Nanobody designs against a bacterial VapC family toxin

Target, the VapC toxin of a type II toxin-antitoxin system: MIGIDTNVLVRLVVRDDEPQFQAAYALFQNESIWIADSVVLETEWVLRYAYAYSRQEIVQTFRRLFGLKQVHLTDSARMHQVLAWHEQGLDVADALHMAASRSAKGFASFDQKLVKRAHALGMPFVQDLNS

Starting nanobody: QVQLVESGGGSVQAGGSLRLSCVASGDISSRSVIGWFRQAPGKEREGVAALQLSNGNTYYADSVKGRFTVSLDNAKNTVYLQMNSLKPEDTALYYCAALLPLNFFIFEAEFYDYWGQGTQVTVSA

Modelled complex:
């Protein structure tokens, strides 16, 4: 099993550098691939800001990528929940932070918009620290 | 929804040319790949050529490089496969397919979401 960085994923997904794409593609065909949650977050940010990917394009891309049999995540079920929340309006980072904090008694934020969205999505343990 | 309709198939003698058309309709992302596949009797479906819509890049299987060319007419939402110097081994049912929103595994038929009905190409000796 081999871990990969953000640039490997970006070359594979965007395919804007053919030599680097071929190297990334060969790696994915010949190895079990580990993708850390931090790499997922950075990849989402790169696709959104550098390549102008829409919310829907990011969700579809990640569902396909994380569904590959050679791809391994820290918690696949958790990441799929994160993508479902992203599809419904949460930023991927916020959704992951909240999903990764499920064993805590609550989740605190100063972001009133985030808290409001979280409550609407059935996460009443999310606390607005401004109140 | 995406719909794909192929046309332009037929019979031709070896050394001849044909141009296949794939008319695409529906909600096709600019990040999509349009691929051409073929399936000869008793064989598995194989990728032949592909066009990445985001940048116009084209890709070809080794068996058709230099003989086939894929192109796009944006005004008609049509992808063409120009097939020159045809050989009897090019005889197959040809499909166009759409891969959304991915830009990798472009010759892996299992990843394609939408498929046309196919158009027959027959090349006689």
């Amino acid at each position: 099993m081999i871990g990969i960085d953000t640039n490997v994923l970006v070359r594979l997904v965007v395919r804007d550098d053919e030599p680097q794409f071929q190297a990334a593609y060969a790696l994915f065909q010949n190895e079990s691939i580990w993708i850390a949650d931090s790499v997922v977050l950075e990849t989402e940010w790169v696709l959104r800001y550098a390549y102008a990917y829409s919310r829907q394009e990011i969700v579809q891309t990640f569902r396909r990528l994380f569904g590959l049999k050679q791809v391994h995540l820290t918690d696949s079920a958790r990441m799929h929940q994160v993508l479902a929340w992203h599809e419904q309006g949460l930023d991927v980072a916020d959704a992951l932070h909240m999903a990764a904090s499920r064993s805590a008694k609550g989740f605190a934020s100063f972001d009133q918009k985030l808290v409001k969205r979280a409550h609407a999505l059935g996460m009443p343990f999310v606390q607005d620290l401004n109140s | 929804q995406v719909q794909l309709v192929e046309s332009g198939g037929g019979s031709v003698q070896a050394g001849g040319s044909l141009r296949l058309s794939c008319v695409a309709s529906g909600d096709i992302s600019s990040r999509s790949v349009i691929g051409w596949f073929r399936q000869a009797p008793g064989k598995e479906r194989e990728g032949v050529a592909a066009l990445q819509l985001s940048n116009g890049n084209t890709y070809y299987a080794d068996s058709v490089k230099g003989r086939f060319t894929v192109s796009l007419d944006n005004a008609k939402n049509t992808v063409y496969l120009q097939m020159n110097s045809l050989k009897p081994e090019d005889t197959a049912l040809y499909y166009c397919a759409a891969l959304l929103p991915l830009n990798f595994f472009i010759f892996e038929a299992e990843f394609y979401d939408y498929w046309g009905q196919g158009t027959q190409v027959t090349v006689s000796a």

The site was largely helical. It included a hydrophobic patch (target Leu12, Val13, Val14, Phe21, Tyr25, Leu68), a polar stretch (Glu57, Gln60, Thr61, Arg64) and loop residues such as Arg15 and Tyr53. All structures and binding effects here are model predictions, not experimental findings. Numbering is sequential along each chain, and substitutions are always in the nanobody. Each design was built on and compared with the best one so far, called the reference.

The first design was Y59D/F104M/F111W. In CDR2, Tyr59 lay against target Arg15. In CDR3, Phe104 touched target Leu12, Phe21 and Leu68, while Phe111 met Leu68 and hydrogen-bonded through its backbone to Arg64. The variant was expected to bind about as tightly as the starting nanobody, which remained the reference. Asp59 formed a salt bridge with Arg15, Met104 touched Leu12 and Tyr25, and Trp111 added side-chain contact with Arg64. Gains and losses may have cancelled.

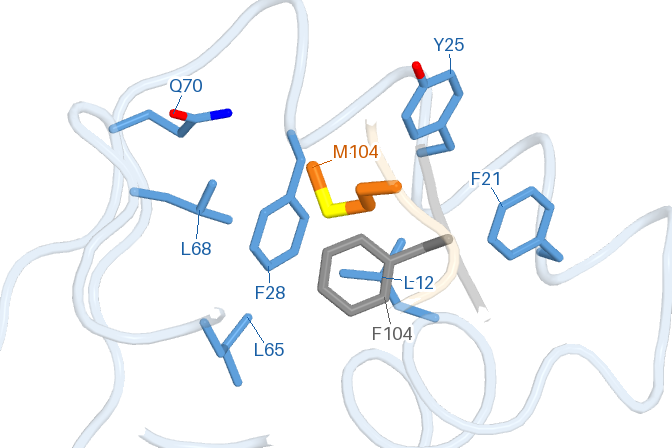
F104M near target Leu12, Phe21, Tyr25 and Leu68, with the old side chain gray, the new one orange and target residues blue. Each close-up shows one of several predicted models, with close polar atoms joined by dashes; the description keeps to bonds found in a majority of the models.

R31I replaced a CDR1 arginine that hydrogen-bonded to the backbone of target Tyr51 and Ala52, rested on Tyr53 and formed a salt bridge with Glu57. The model made this a far looser partner, and it was dropped. No reliable binding arrangement emerged, plausibly because an isoleucine side chain can make none of those polar interactions.

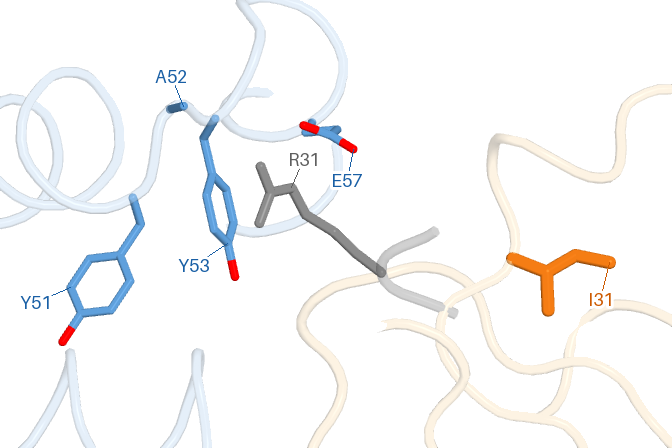
R31I laid onto the reference pose, beside target Tyr51, Ala52, Tyr53 and Glu57.

R31I/P101S paired the same substitution with one at the CDR3 proline that touched target Gln60. Predicted affinity was severely compromised, and the reference stood. Again the nanobody could not be placed with confidence. Serine offered no rescue, but its own effect could not be separated from that of Ile31.

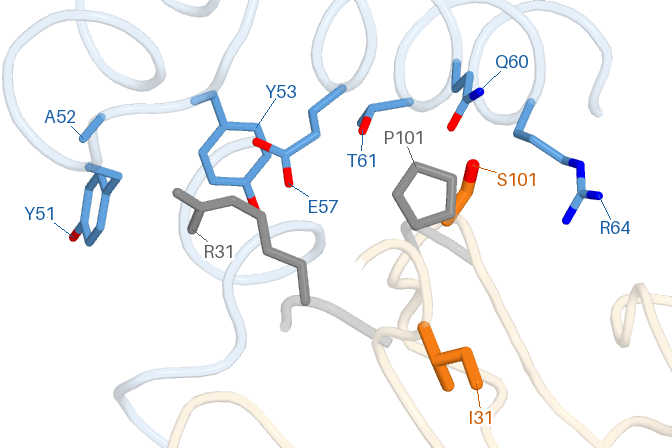
R31I/P101S laid onto the reference pose, near target Tyr53, Glu57 and Gln60.

R31N/L102V changed Arg31, with its bonds to the target loop and Glu57, along with CDR3 Leu102, which lay against target Thr61 and Arg64. This variant was expected to bind more tightly and became the reference. Asn31 kept the Tyr51 backbone bond and the Tyr53 contact, and Val102 kept both of leucine's partners. Nanobody Pro101 also gained a backbone hydrogen bond to target Tyr53, and Asp113 bonded to Gln60. The salt bridge at 31 was thus dispensable here, perhaps because an amide still supplied hydrogen bonding, though neither substitution could be credited alone.

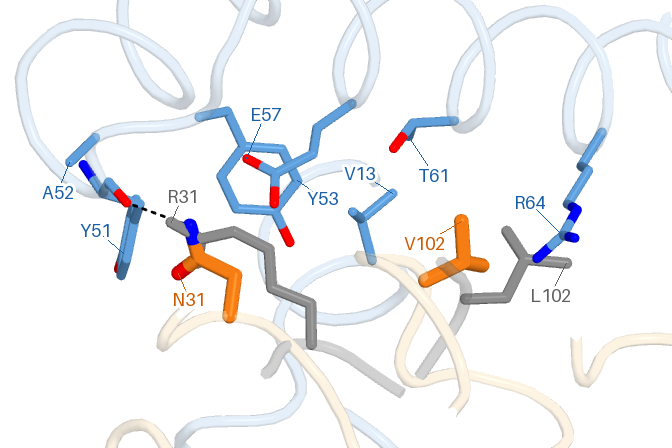
R31N/L102V with target Tyr51, Tyr53, Glu57, Thr61 and Arg64.

V102D put a carboxylate where valine met target Thr61 and Arg64. The toxin was predicted to find this a much looser partner, so valine stayed. No dependable complex was obtained. Despite the nearby arginine, the position probably needed nonpolar contact, and stripping water from a charged group is costly.

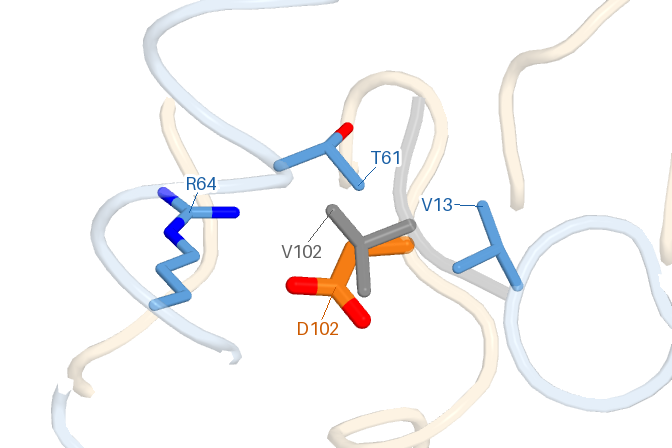
V102D beside target Val13, Thr61 and Arg64.

In N55F/P101V/F111W, the outgoing CDR2 Asn55 only grazed target Arg15 and Asp16. Pro101 touched target Tyr53, Glu57 and Gln60, and Phe111 had its backbone bond to Arg64. Predicted affinity improved, and all three were carried forward. Phe55 lay against Val14, Asp16 and Tyr51, Val101 reached Thr61, and Trp111 covered Arg64 and Leu68. Nanobody Tyr59 also gained hydrogen bonds to target Arg15 and Glu18. Added nonpolar contact was a likely cause, although each substitution's share was unknown.

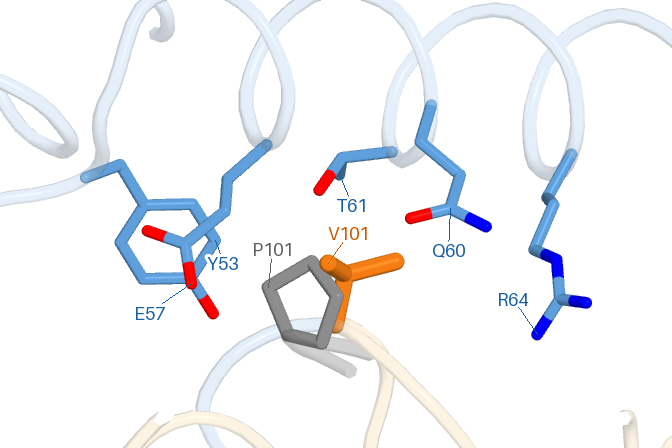
P101V among target Tyr53, Glu57, Gln60, Thr61 and Arg64.

L99T altered a CDR3 leucine that only brushed target Arg64. Much weaker binding was expected, and leucine was retained. Thr99 hydrogen-bonded to Arg64, but nanobody Tyr59 lost its bonds to Arg15 and Glu18, and Val101 lost its bond to Tyr53. These distant losses suggested that leucine helped shape or position CDR3.

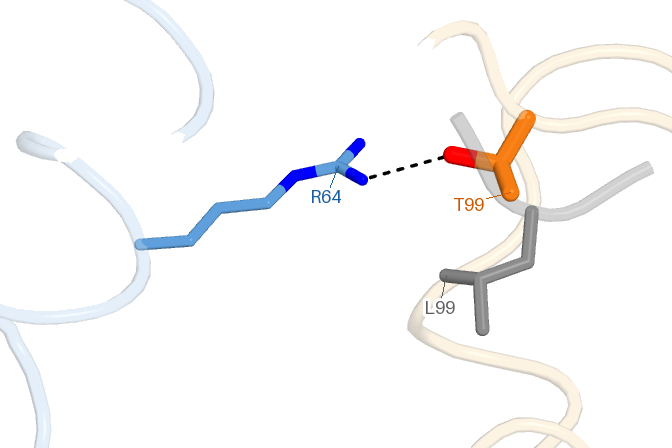
L99T next to target Arg64.

Y59T shortened the tyrosine that lay against target Arg15 and hydrogen-bonded to it and to Glu18. The result was a far looser partner in the model and was not kept. Thr59 hardly reached Arg15, while nanobody Phe104 and Phe105 lost contact with target Val13 and Tyr25, respectively. Threonine probably could not replace the broad face that a ring offers an arginine.

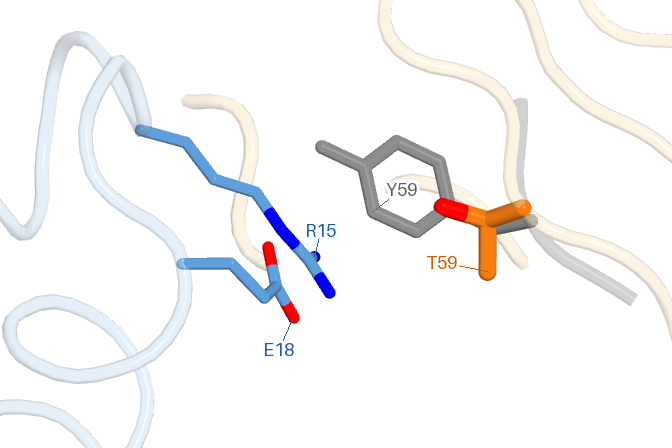
Y59T with target Arg15 and Glu18.

F55K/L100I/N103E changed Phe55, which touched target Val14, Asp16 and Tyr51, and two CDR3 residues. Leu100 had a backbone bond to target Arg64, and Asn103 hydrogen-bonded with Val13, Val14 and Arg15. Predicted affinity fell sharply, leaving the reference unchanged. The model settled on no trustworthy arrangement. Lysine removed an aromatic surface, and glutamate lacks the amide that donates bonds to backbone carbonyls, but the blame could not be assigned.

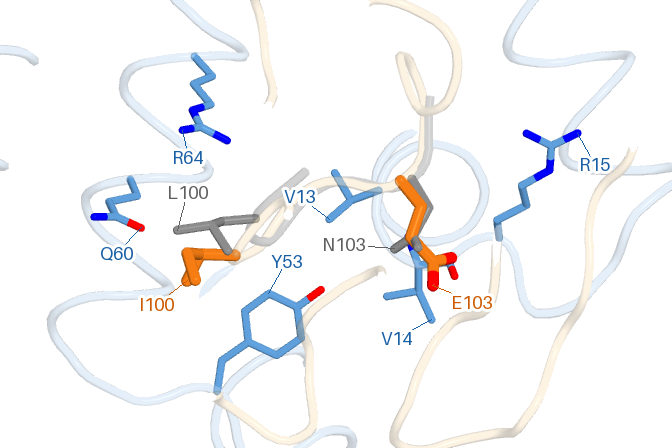
N103E and L100I with target Val13, Val14, Arg15 and Arg64.

S32A/F104M combined a CDR1 serine that had no steady target contact with the phenylalanine lying on target Leu12, Val13, Phe21 and Tyr25. This design was expected to bind much more tightly and became the reference. Ala32 made no steady contact either. Met104 touched Leu12, Phe21 and Tyr25 and added a backbone-to-backbone hydrogen bond with Leu12, while nanobody Val101 gained a backbone bond to target Arg64. Flexible methionine may have let the loop seat better. However, F104M had also been in the neutral first design, so context or an indirect effect of Ala32 could have mattered.

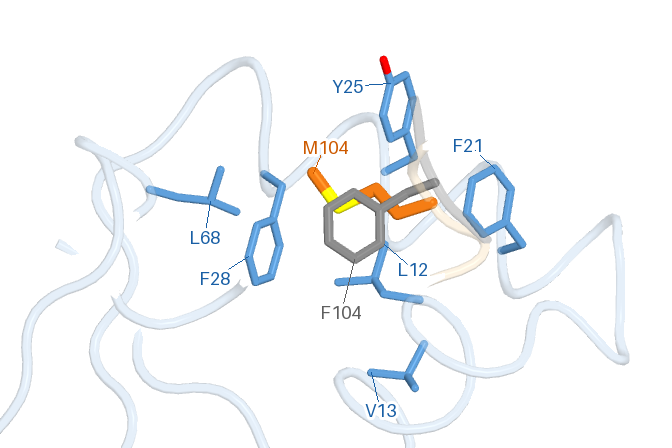
F104M against target Leu12, Val13, Phe21 and Tyr25.

I106M replaced a CDR3 isoleucine in marginal contact with target Arg15. The toxin was predicted to find it a tighter partner, and it was adopted. Met106 rested against Arg15, and nanobody Gln52 regained a hydrogen bond to that residue's backbone. The longer, unbranched side chain probably reached the arginine more easily.

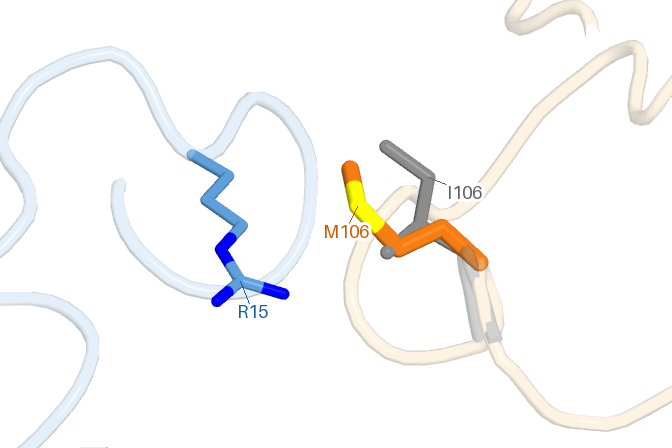
I106M beside target Arg15.

Y59R/D113G changed Tyr59, now touching target Arg15 and bonded to its backbone, and CDR3 Asp113, which had a hydrogen bond to target Gln60 and a salt bridge with Arg64. Predicted affinity was heavily compromised, and both were discarded. No credible complex was found. Repulsion between Arg59 and Arg15, loss of the salt bridge, or both could have been responsible.

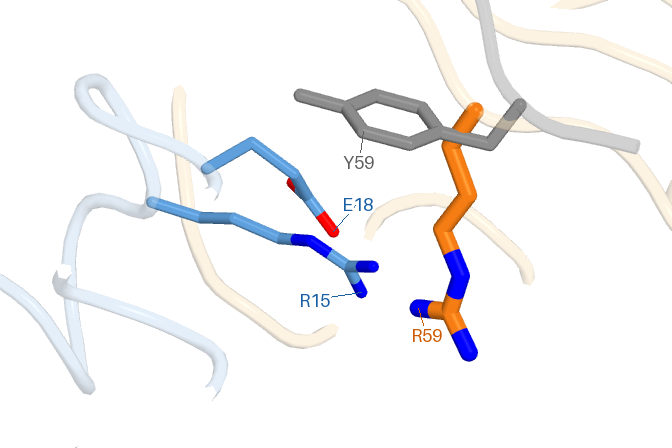
Y59R near target Arg15 and Glu18.

F55I/L99S/D113E involved Phe55 (against target Val14, Asp16 and Tyr51), Leu99 (grazing Arg64) and Asp113 (bonded to Gln60 and Arg64). Far weaker binding was expected, so the reference stood. Glu113 preserved aspartate's interactions and Ser99 bonded to Arg64, but Ile55 touched only Asp16, and nanobody Val102 lost target Thr61 and Arg64. Losing the ring and again making position 99 polar were the likelier causes.

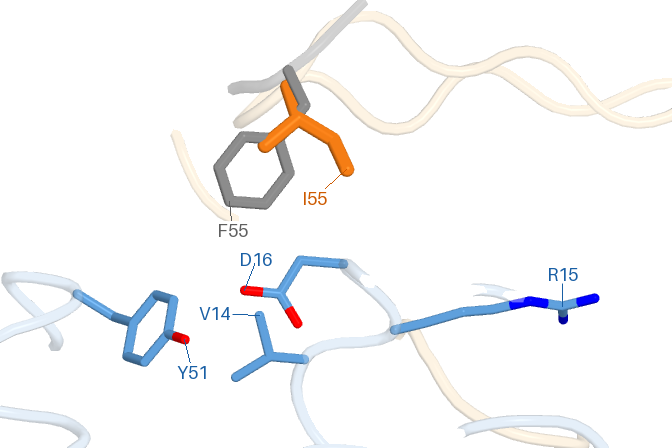
F55I with target Val14, Arg15, Asp16 and Tyr51.

L99D placed an acid at the leucine on the fringe of target Arg64. The model made this a much looser partner, and it was not adopted. Asp99 gained a salt bridge with Arg64 and a hydrogen bond to target Gln60, yet nanobody Val101 lost its Gln60 and Thr61 contacts and its Arg64 backbone bond. As with threonine and serine, a new bond at 99 seemed to come at the cost of the loop's fit.

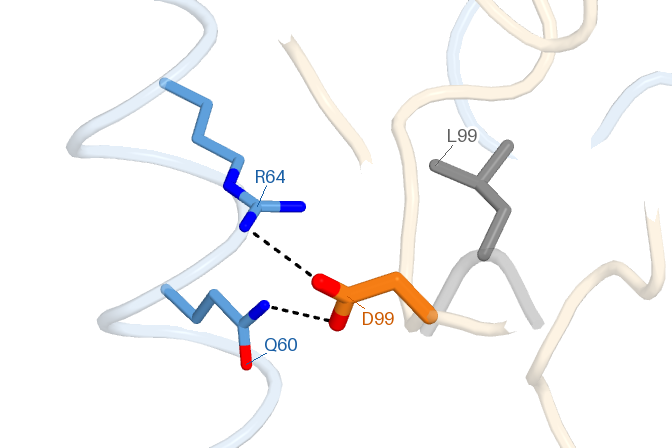
L99D with target Gln60 and Arg64.

Y59F/L100P/N103Y changed Tyr59 at target Arg15, Leu100 at the edge of Gln60, and Asn103, which touched and hydrogen-bonded with Val13 and Val14. Predicted affinity was reduced, and the reference was kept. Phe59 still lay on Arg15 but without the hydrogen bond, and Pro100 remained peripheral. Tyr103 kept the backbone pairing with Val13 but lost the bond to Val14. The missing bonds may have explained the decline, with the retained ring and backbone pairing limiting it.

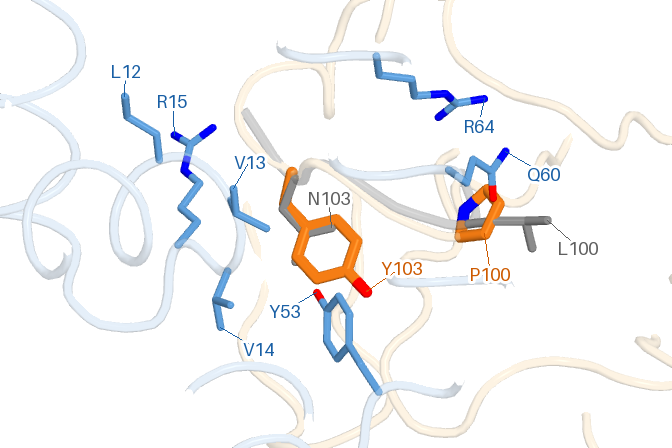
N103Y and L100P near target Val13, Val14, Gln60 and Arg64.

V101P restored the original proline where valine touched target Glu57, Gln60, Thr61 and Arg64 and made a backbone bond to Arg64. This variant was expected to bind far more weakly, and valine stayed. Pro101 bonded to Tyr53 and touched only that residue and Glu57. The reversion showed that valine mattered in this background, probably by spanning the helix surface and leaving the backbone less constrained.

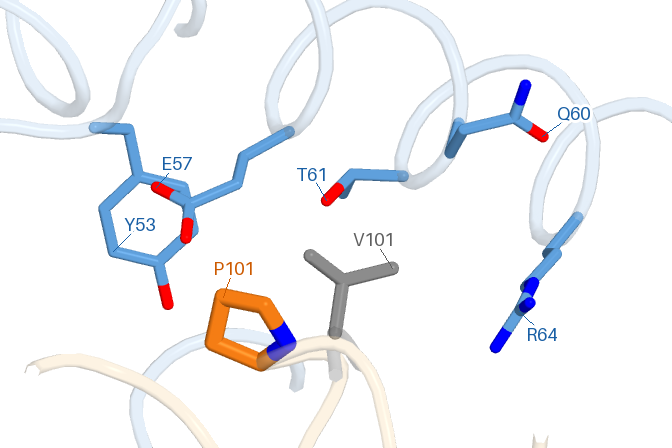
V101P among target Tyr53, Glu57, Gln60, Thr61 and Arg64.

V101A/F105S/D113S shrank three CDR3 residues: Val101 on the target's polar helix, Phe105 against Leu68, and Asp113 at Gln60 and Arg64. A far looser partner was predicted, and the design was set aside. It could not be positioned reliably, plausibly because it gave up nonpolar surface and a salt bridge together.

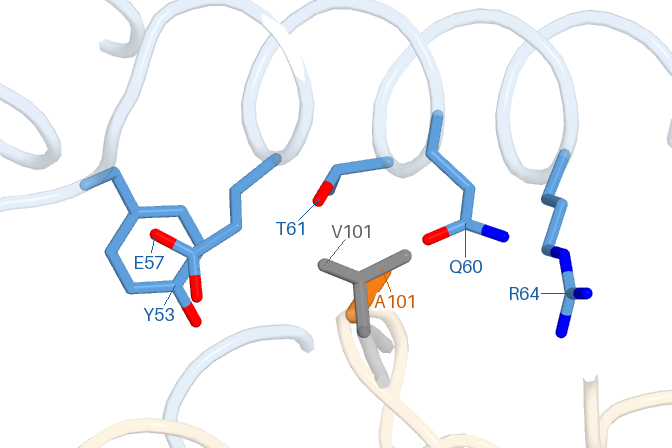
V101A with target Glu57, Gln60, Thr61 and Arg64.

The best design overall carried R31N/S32A/N55F/P101V/L102V/F104M/I106M/F111W. It had a confidently modelled interface and was predicted to bind far more tightly than the starting nanobody.

Final nanobody: QVQLVESGGGSVQAGGSLRLSCVASGDISSNAVIGWFRQAPGKEREGVAALQLSFGNTYYADSVKGRFTVSLDNAKNTVYLQMNSLKPEDTALYYCAALLVVNMFMFEAEWYDYWGQGTQVTVSA

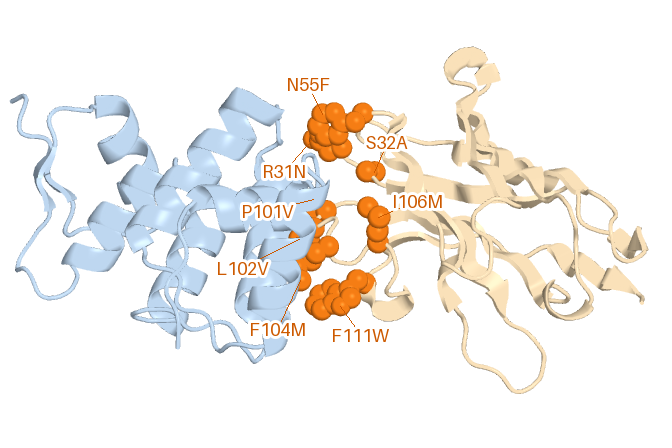
The whole final complex, with the target pale blue, the nanobody pale orange and side chains that differ from the start as orange spheres.

The predictions favored an interface carried mainly by CDR3. Valines at 101 and 102 covered the target helix around Thr61 and Arg64, with Trp111 and an acid at 113 also engaging Arg64. Asn103 bonded to the backbone of target Val13 and Val14, while Met104 and Phe105 occupied the hydrophobic patch. Target Arg15 was best served by Tyr59 and Met106, the surface near Tyr51 by an aromatic ring at 55, and the area around Tyr53 and Glu57 by a hydrogen-bonding side chain at 31. Several of these preferences rested only on combined substitutions.

The clearest things to avoid, according to the predictions, were isoleucine at 31, threonine at 59, a return to proline at 101, aspartate at 102 and polar replacements for Leu99. An extra hydrogen bond or salt bridge to target Arg64 did not compensate for disturbing the surrounding contacts.